Design review of a minibinder against methylthioribulose-1-phosphate dehydratase

This site on bacterial methylthioribulose-1-phosphate dehydratase mixes hydrophobic side chains with charged groups and polar loops. A binder has to cover the greasy surface while compensating the polar groups it strips of water. Every structure and outcome here is computed, and none is measured.

Target sequence: MYLNFIEKKNDFLRAARRTYESGIQTGTGGNLSVRLDDHCMLVKPSGFSYGACSEENLTVTDFSGKLMHGIYQPTRESVLHGNLYNRFPDIGGIVHVHSPYAILASLHYDQVELVTMHSALKLRESIPVIDVKTQAVEAQELYKVFHAFENNPSLSAFILRGHGIVAIGKTAEKAGQTAELIEETAMIFWEDEKMKYMKNS

Starting design: GLTPEQAQELAELLAEIAELDVELIKLIAKYARIMKRSGDSKAAREQRKKISAQWNKIIRVDKRMQRREAEYQ

Co-folded model of the target and the binder:
């Protein structure tokens, strides 16, 4: 078995560029990772925007977040990615973004409904909102995330209330596309709920 | 398309990366055993340095391959 580094690196860089260009994550927020194998992941280093990811700042950690390659530090938030990779062998990429409509919907709802035909076809299930006490999901709260996937093995994302989308996929590029679709769907869901409220008030 | 010579050179670079990958897998497997046995010990930190050096080798060959691909465009 080999790590297929070139494919994984290219997936990472394409996902980073795509997510940056979509505009769903600004500044230096969010997290990106690609599974390299059963022990290691490429991660977006702390303090870098999605748009700054390049071959010059490739960062590799183990699933506990220990630096294995690179000169920049990972965020503590990447440990959630490592725990997902360890628990679910089929996950190949993870995109986390602080996108505004997903966050807004998460402040008012326990799930984001798939109100467009495209989101319903692609995602199949409403996106659960999960409550955690801190921005970095602590070990004692991981069961909430695992439970959501155990209840729905086809689930491709969840939203951390007030924090943002965590999307998964067989590749990071797929995870990024899912995050874009959820943000679009959350926007439409929010505006539709607002319109329904105004009409019924 | 690529000439036969160009295709052969790129295939040789890919084979070099595959060989480096085999060694990297062994280094990572050893790291996993060290972490299981003794946690984030001095041995674990030394093994991460060896892994990083192996990553640098792979990255160097990948960059050389990208330059050749650009030259062949």
């Amino acid at each position: 078995m080999y790590l297929n580094f070139i494919e994984k690196k290219n997936d990472f860089l394409r996902a980073a560029r795509r997510t940056y260009e979509s505009g769903i994550q600004t500044g230096t927020g969010g997290n990106l990772s690609v599974r390299l194998d059963d022990h290691c992941m490429l991660v977006k280093p702390s303090g870098f925007s999605y748009g700054a990811c390049s071959e010059e700042n490739l960062t590799v950690t183990d699933f506990s977040g220990k630096l294995m390659h690179g000169i920049y530090q990972p965020t503590r938030e990447s440990v959630l990615h490592g725990n997902l990779y360890n628990r679910f062998p089929d996950i190949g990429g993870i995109v986390h973004v602080h996108s505004p409509y997903a966050i807004l919907a998460s402040l008012h709802y326990d799930q984001v409904e798939l109100v467009t035909m495209h989101s319903a076809l692609k995602l199949r299930e409403s996106i659960p909102v999960i409550d955690v006490k801190t921005q970095a999901v602590e070990a004692q709260e991981l069961y909430k995330v695992f439970h959501a996937f155990e209840n729905n093995p086809s689930l491709s994302a969840f939203i951390l209330r007030g924090h943002g989308i965590v999307a998964i996929g067989k590749t990071a590029e797929k995870a990024g596309q899912t995050a874009e679709l959820i943000e679009e769907t959350a926007m439409i869901f929010w505006e539709d709920e607002k319109m329904k409220y105004m009409k019924n008030s | 398309g690529l000439t036969p010579e160009q295709a052969q050179e790129l295939a040789e670079l890919l084979a070099e990366i595959a060989e480096l990958d085999v060694e990297l897998i062994k280094l990572i497997a050893k790291y996993a055993r060290i972490m299981k046995r003794s946690g984030d010990s001095k041995a674990a930190r030394e093994q991460r340095k060896k892994i990083s050096a192996q990553w640098n080798k792979i990255i160097r060959v990948d960059k050389r391959m990208q330059r050749r691909e650009a030259e062949y465009q």

The 73-residue binder lays two helices across the site. The first meets the target's N-terminal segment and His39, while the second runs past target Met68, His69, Phe5 and Lys9. Each variant is compared with the reference, the best design so far, which is initially the starting design.

The Tyr31 to His variant is expected to bind far more weakly than the reference. On the first helix, the tyrosine hydrogen-bonds to target Asp62 and rests against that residue and Met68. With histidine the binder cannot be placed reliably, so it is only an inference that the shorter ring fails to span these partners. Tyr31 stays.

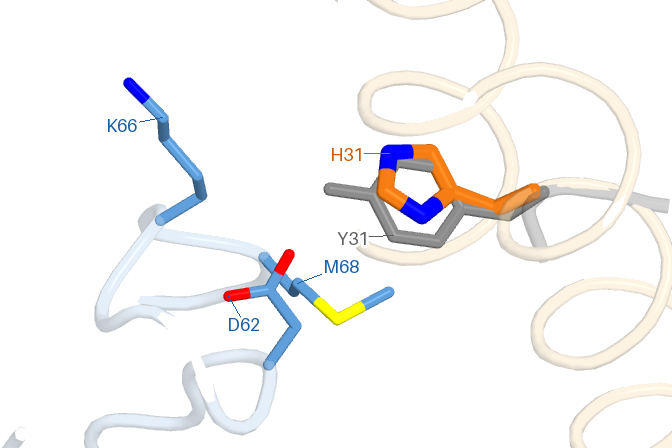
Tyr31 to His is overlaid on the earlier pose, with the old side chain gray, the new one orange, and target Asp62, Lys66 and Met68 blue. Dashes in these pictures mark polar contacts in a single prediction; a bond that most other predictions lack is treated as absent in the text.

In the modelled complex, the Asp21 to Glu variant binds far more favorably than the reference. The aspartate, on the first helix, simply lies against target Tyr2. Glutamate contacts target Leu3 and hydrogen-bonds to the backbone of Leu3, Asn4 and Phe5. Its extra methylene probably brings the carboxylate within reach of exposed amide NH groups where a target helix begins. This variant becomes the reference.

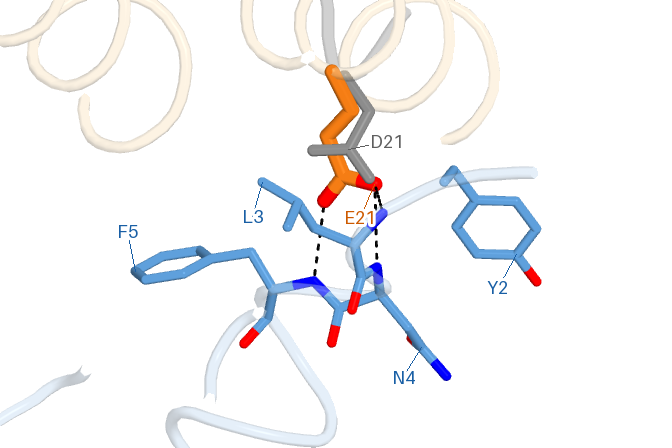
Asp21 to Glu is shown with target Tyr2, Leu3, Asn4 and Phe5.

Predicted binding for the Ser52 to Asn variant seems level with the reference. This second-helix position makes a main-chain hydrogen bond to the backbone of target Met68 with either side chain. Asparagine adds a bond to target His69, which may only repay the cost of shedding water. Ser52 is kept.

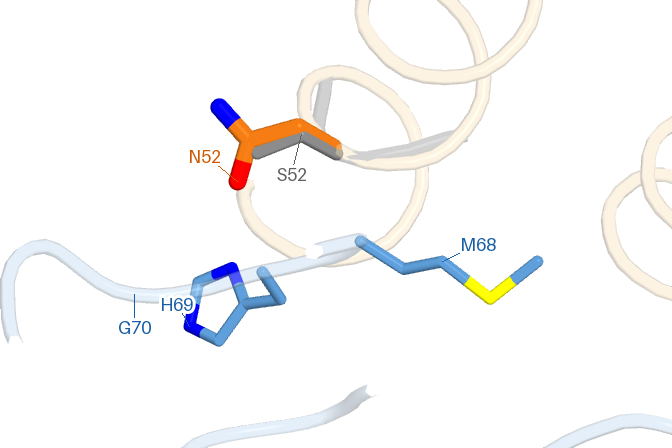
Ser52 to Asn is shown with target Met68, His69 and Gly70.

Should the binder carry Gln8 to Glu, its affinity is predicted to hold steady. Neither residue makes lasting contact with the target from this early part of the first helix, so the added charge apparently has no partner. The mutation is not carried forward.

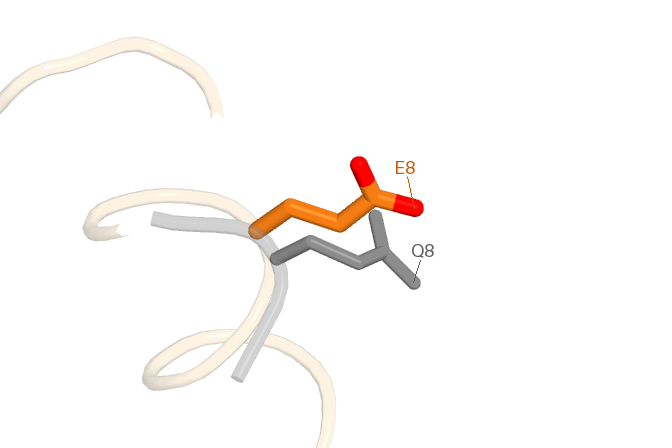
Gln8 to Glu is shown with no target residue near enough to draw.

The Ala32 to Phe variant is expected to bind more weakly than the reference. Both residues lean on target His39 from the first helix, but with the ring present, neighboring binder Tyr31 loses its hold on target Asp62. Binder Ser52 also trades its bond to target Met68 for one to His69. The bulk seems to disturb the local fit, and Ala32 stays.

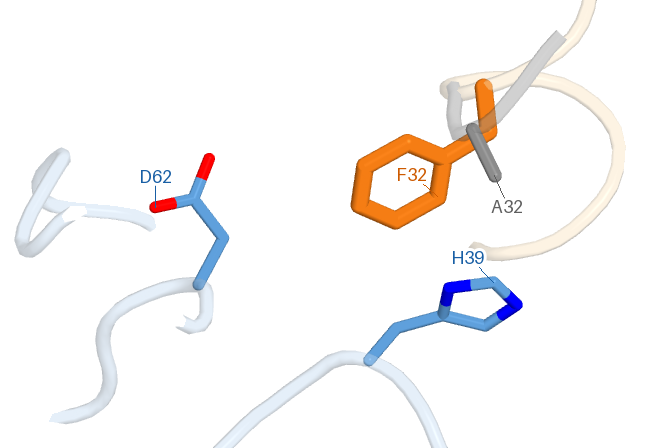
Ala32 to Phe is shown with target His39 and Asp62.

As modelled, the variant with binder Asp62 to Trp binds far less favorably than the reference. This second-helix aspartate forms a salt bridge with target Lys9, despite lying near the like charge of target Glu55. The variant has no dependable pose, so lost charge pairing and excess bulk both remain possible causes. The aspartate is kept.

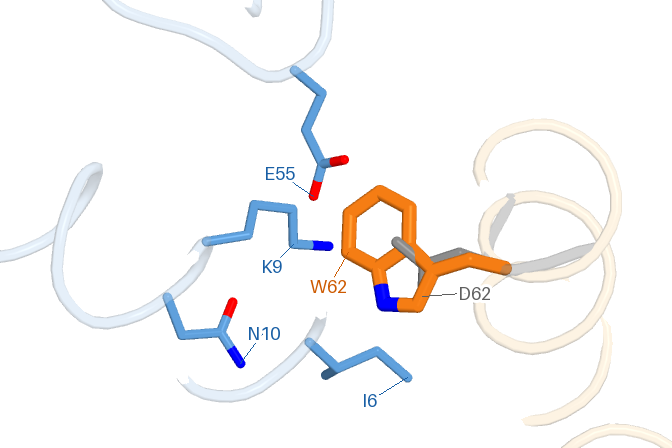
Asp62 to Trp is overlaid on the earlier pose beside target Ile6, Lys9, Asn10 and Glu55.

Computed binding strength for the Glu21 to Lys variant seems far lower than for the reference. Glutamate accepts hydrogen bonds from the backbone of target Leu3, Asn4 and Phe5, which an ammonium group cannot do. That mismatch is the likely cause, although the variant's placement is too uncertain to reveal new contacts. Glu21 stays.

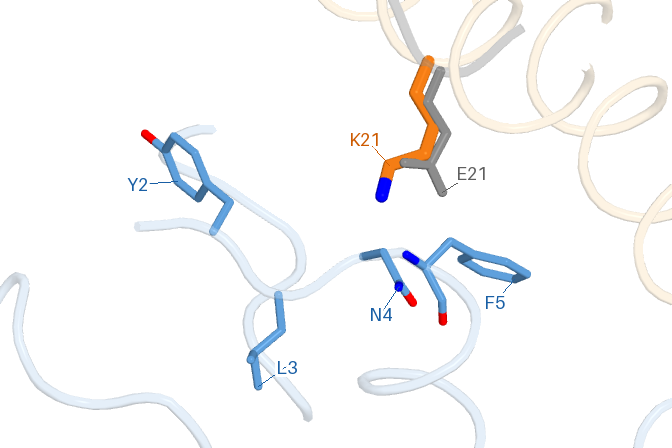
Glu21 to Lys is shown with target Tyr2, Leu3, Asn4 and Phe5.

Should the binder carry Ile25 to Phe, its affinity is predicted to fall. From the first helix, isoleucine nestles against target Met1, Tyr2 and Leu3, whereas phenylalanine only grazes target Asp37. Binder Leu24 and Trp55 lose contact with Leu3 too. The target's N-terminus appears to suit a compact branched side chain better than a flat ring, and Ile25 is retained.

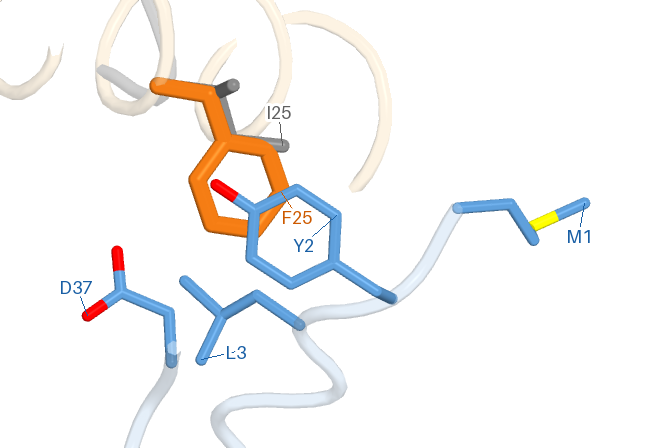
Ile25 to Phe is shown with target Met1, Tyr2, Leu3 and Asp37.

The Ile51 to Gln variant is expected to show weaker binding than the reference. Both side chains touch target Met68 from the second helix, but a polar amide is probably a poorer partner for methionine. Binder Ser52 also loses its backbone bond to Met68, and binder Trp55 its contact with target Leu3. Ile51 stays.

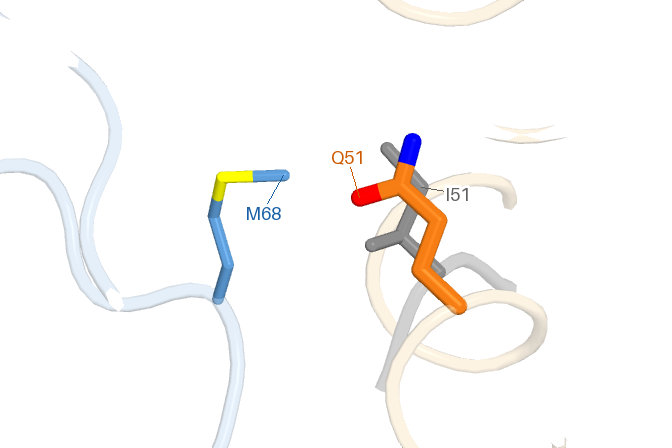
Ile51 to Gln is shown with target Met68.

In the computed complex, the Tyr31 to Lys variant binds far less favorably than the reference. Lysine could in principle pair with target Asp62, yet it leaves both that residue and Met68 to touch and hydrogen-bond with target His39. Binder Ser52 and Trp55 gain contacts, but Glu21 loses its bond to target Asn4, and binder Ala32 and Asp40 lose their packing against target His39 and Lys66, respectively. The disturbance seems to spread along the interface, and the reference stands.

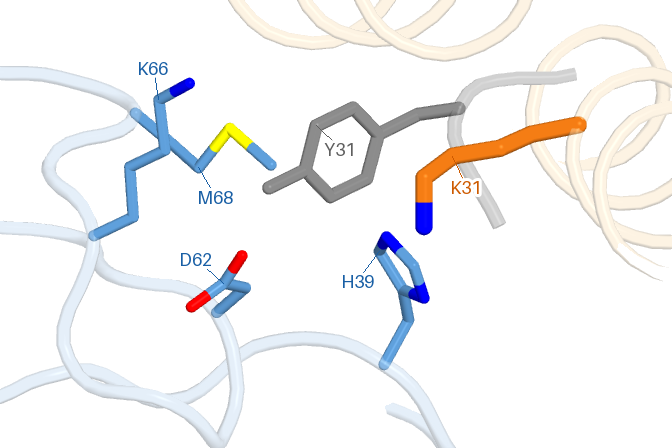
Tyr31 to Lys is shown with target His39, Asp62, Lys66 and Met68.

Predicted binding strength for the Tyr31 to Gln variant seems lower than for the reference. Glutamine still touches target Met68, which may explain why it costs less than histidine or lysine, but it misses target Asp62. Binder Ser52 switches its bond from target Met68 to His69, and binder Trp55 leaves target Leu3. Tyrosine is kept, its apparent advantage being that it packs and reaches the aspartate at once.

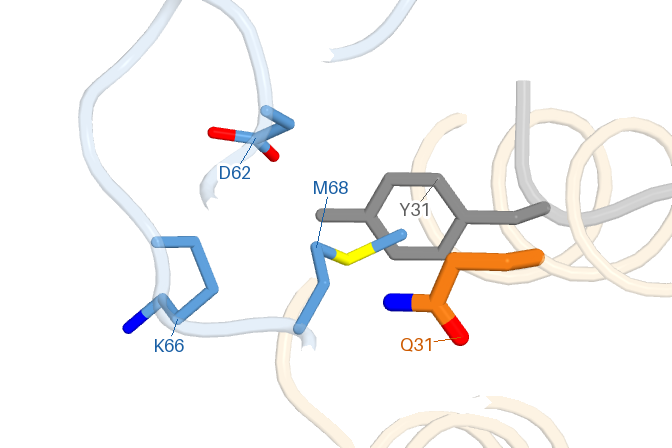
Tyr31 to Gln is shown with target Asp62, Lys66 and Met68.

Should the binder carry Trp55 to Phe, its affinity is predicted to rise. On the second helix, tryptophan sits among target Leu3, Phe5, Leu36, Val60 and His69, and phenylalanine keeps all of these but Leu3. Binder Ser52 now touches and hydrogen-bonds to His69, while binder Glu21 settles against target Asn4. The smaller ring may let the helices seat more snugly. This variant, which retains Glu21, becomes the reference.

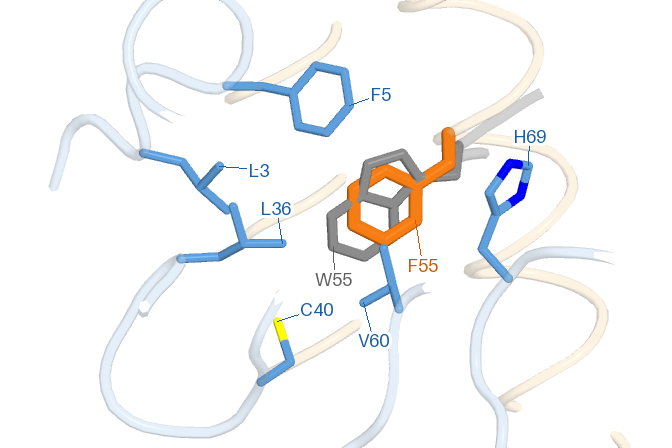
Trp55 to Phe is shown with target Leu3, Phe5, Leu36, Cys40, Val60 and His69.

The Lys63 to Val variant is expected to bind on par with the reference. The lysine, late in the second helix, forms a salt bridge with target Glu56, while valine finds no regular partner. Binder Ser52 also loses its packing against target His69. The bridge seems to contribute little, perhaps because water competes for both charges. The reference keeps Lys63.

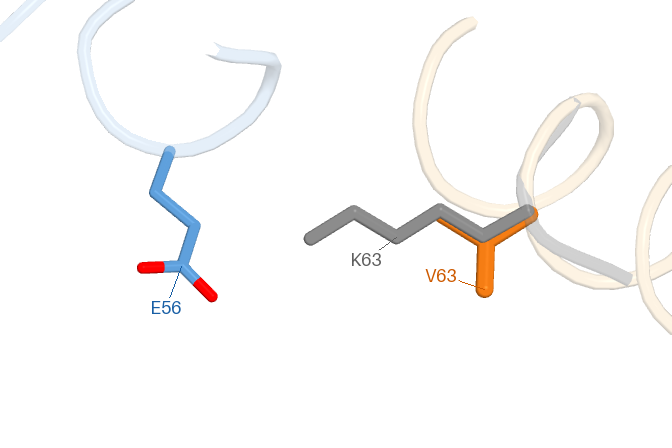
Lys63 to Val is shown with target Glu56.

In the modelled complex, the variant with binder Asp62 to Lys binds far less favorably than the reference. Contact with target Ile6 survives and the like-charge pairing with target Glu55 disappears, but the salt bridge to target Lys9 is gone. Binder Ile17, Lys63 and Gln66 also lose their respective contacts with Ile6, Glu56 and Glu55. Repulsion from Lys9 plausibly loosens this end of the interface, and the aspartate stays.

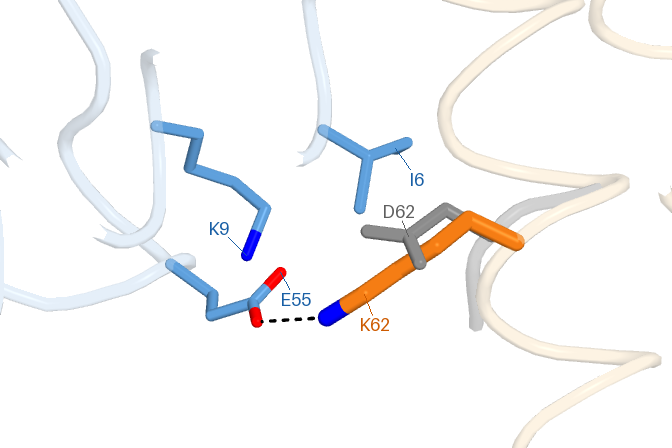
Asp62 to Lys is shown with target Ile6, Lys9 and Glu55.

Computed binding for the Leu24 to Ala variant seems level with the reference. Leucine on the first helix rests on target Leu3, which alanine hardly reaches, and binder Glu21 loses its packing against target Asn4. Binder Phe55 picks up contact with Leu3, possibly making up the difference. The mutation is not adopted.

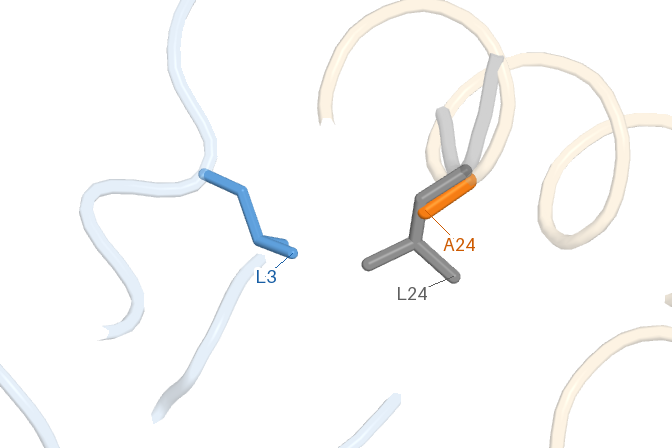
Leu24 to Ala is shown with target Leu3.

Should the binder carry Asp62 to Phe, its affinity is predicted to fall sharply. The ring lies against target Ile6, Lys9 and Glu55, but cannot form the aspartate's salt bridge with Lys9. Since tryptophan and lysine also fare much worse here, loss of the negative charge is the simplest shared explanation. The aspartate is retained.

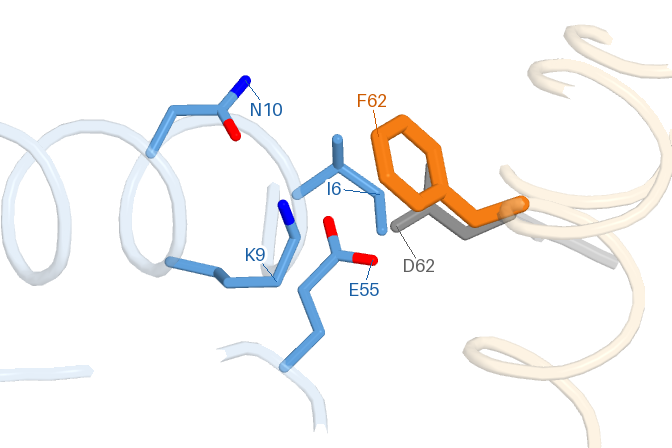
Asp62 to Phe is shown with target Ile6, Lys9, Asn10 and Glu55.

The Asn56 to Leu variant is expected to bind about as well as the reference. Asparagine on the second helix only brushes target His69, and leucine makes fuller contact. Binder Ser52, Phe55 and Ile59 already meet that histidine, so further cover may add little. Asn56 stays.

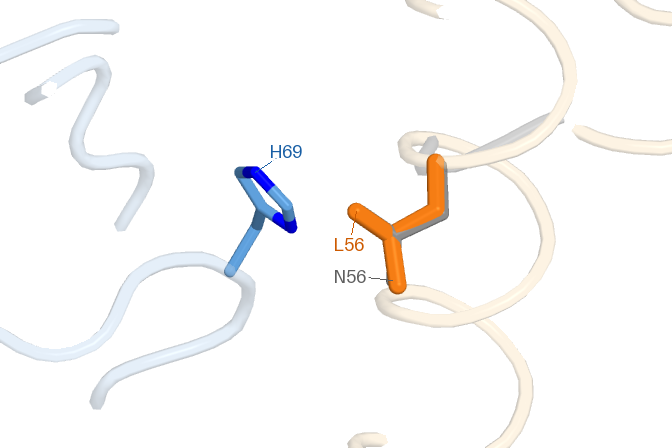
Asn56 to Leu is shown with target His69.

The best design overall combines Asp21 to Glu with Trp55 to Phe. It is predicted to bind far better than the starting design, and its interface is modelled with confidence.

Final design: GLTPEQAQELAELLAEIAELEVELIKLIAKYARIMKRSGDSKAAREQRKKISAQFNKIIRVDKRMQRREAEYQ

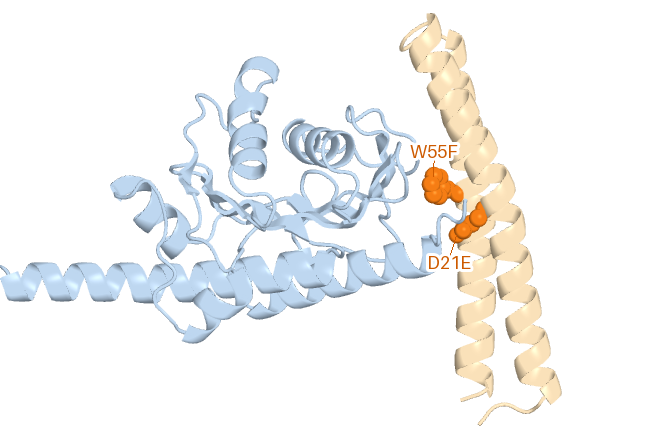
The final complex is shown with the target pale blue, the binder pale orange, and the mutated side chains Glu21 and Phe55 as orange spheres.

The predictions favor a binder with well-placed polar anchors. Position 21 does best with glutamate, whose length and charge suit the backbone of target Leu3, Asn4 and Phe5. Position 31 does best with tyrosine, spanning target Asp62 and Met68. Binder position 62 favors aspartate opposite target Lys9, even with Glu55 nearby.

Between these anchors, the predictions favor hydrophobic side chains of fitting size: isoleucine at 25 against the target's N-terminus, isoleucine at 51 against Met68, alanine at 32 beside His39, and phenylalanine at 55 over Phe5, Leu36 and Val60. They disfavor phenylalanine at 25 or 32, a polar amide at 51, aromatic rings at 62, and lysine at any anchor. Binder positions 8, 24, 52, 56 and 63 tolerate the one mutation tried at each, and an added contact alone is no assurance of stronger predicted binding.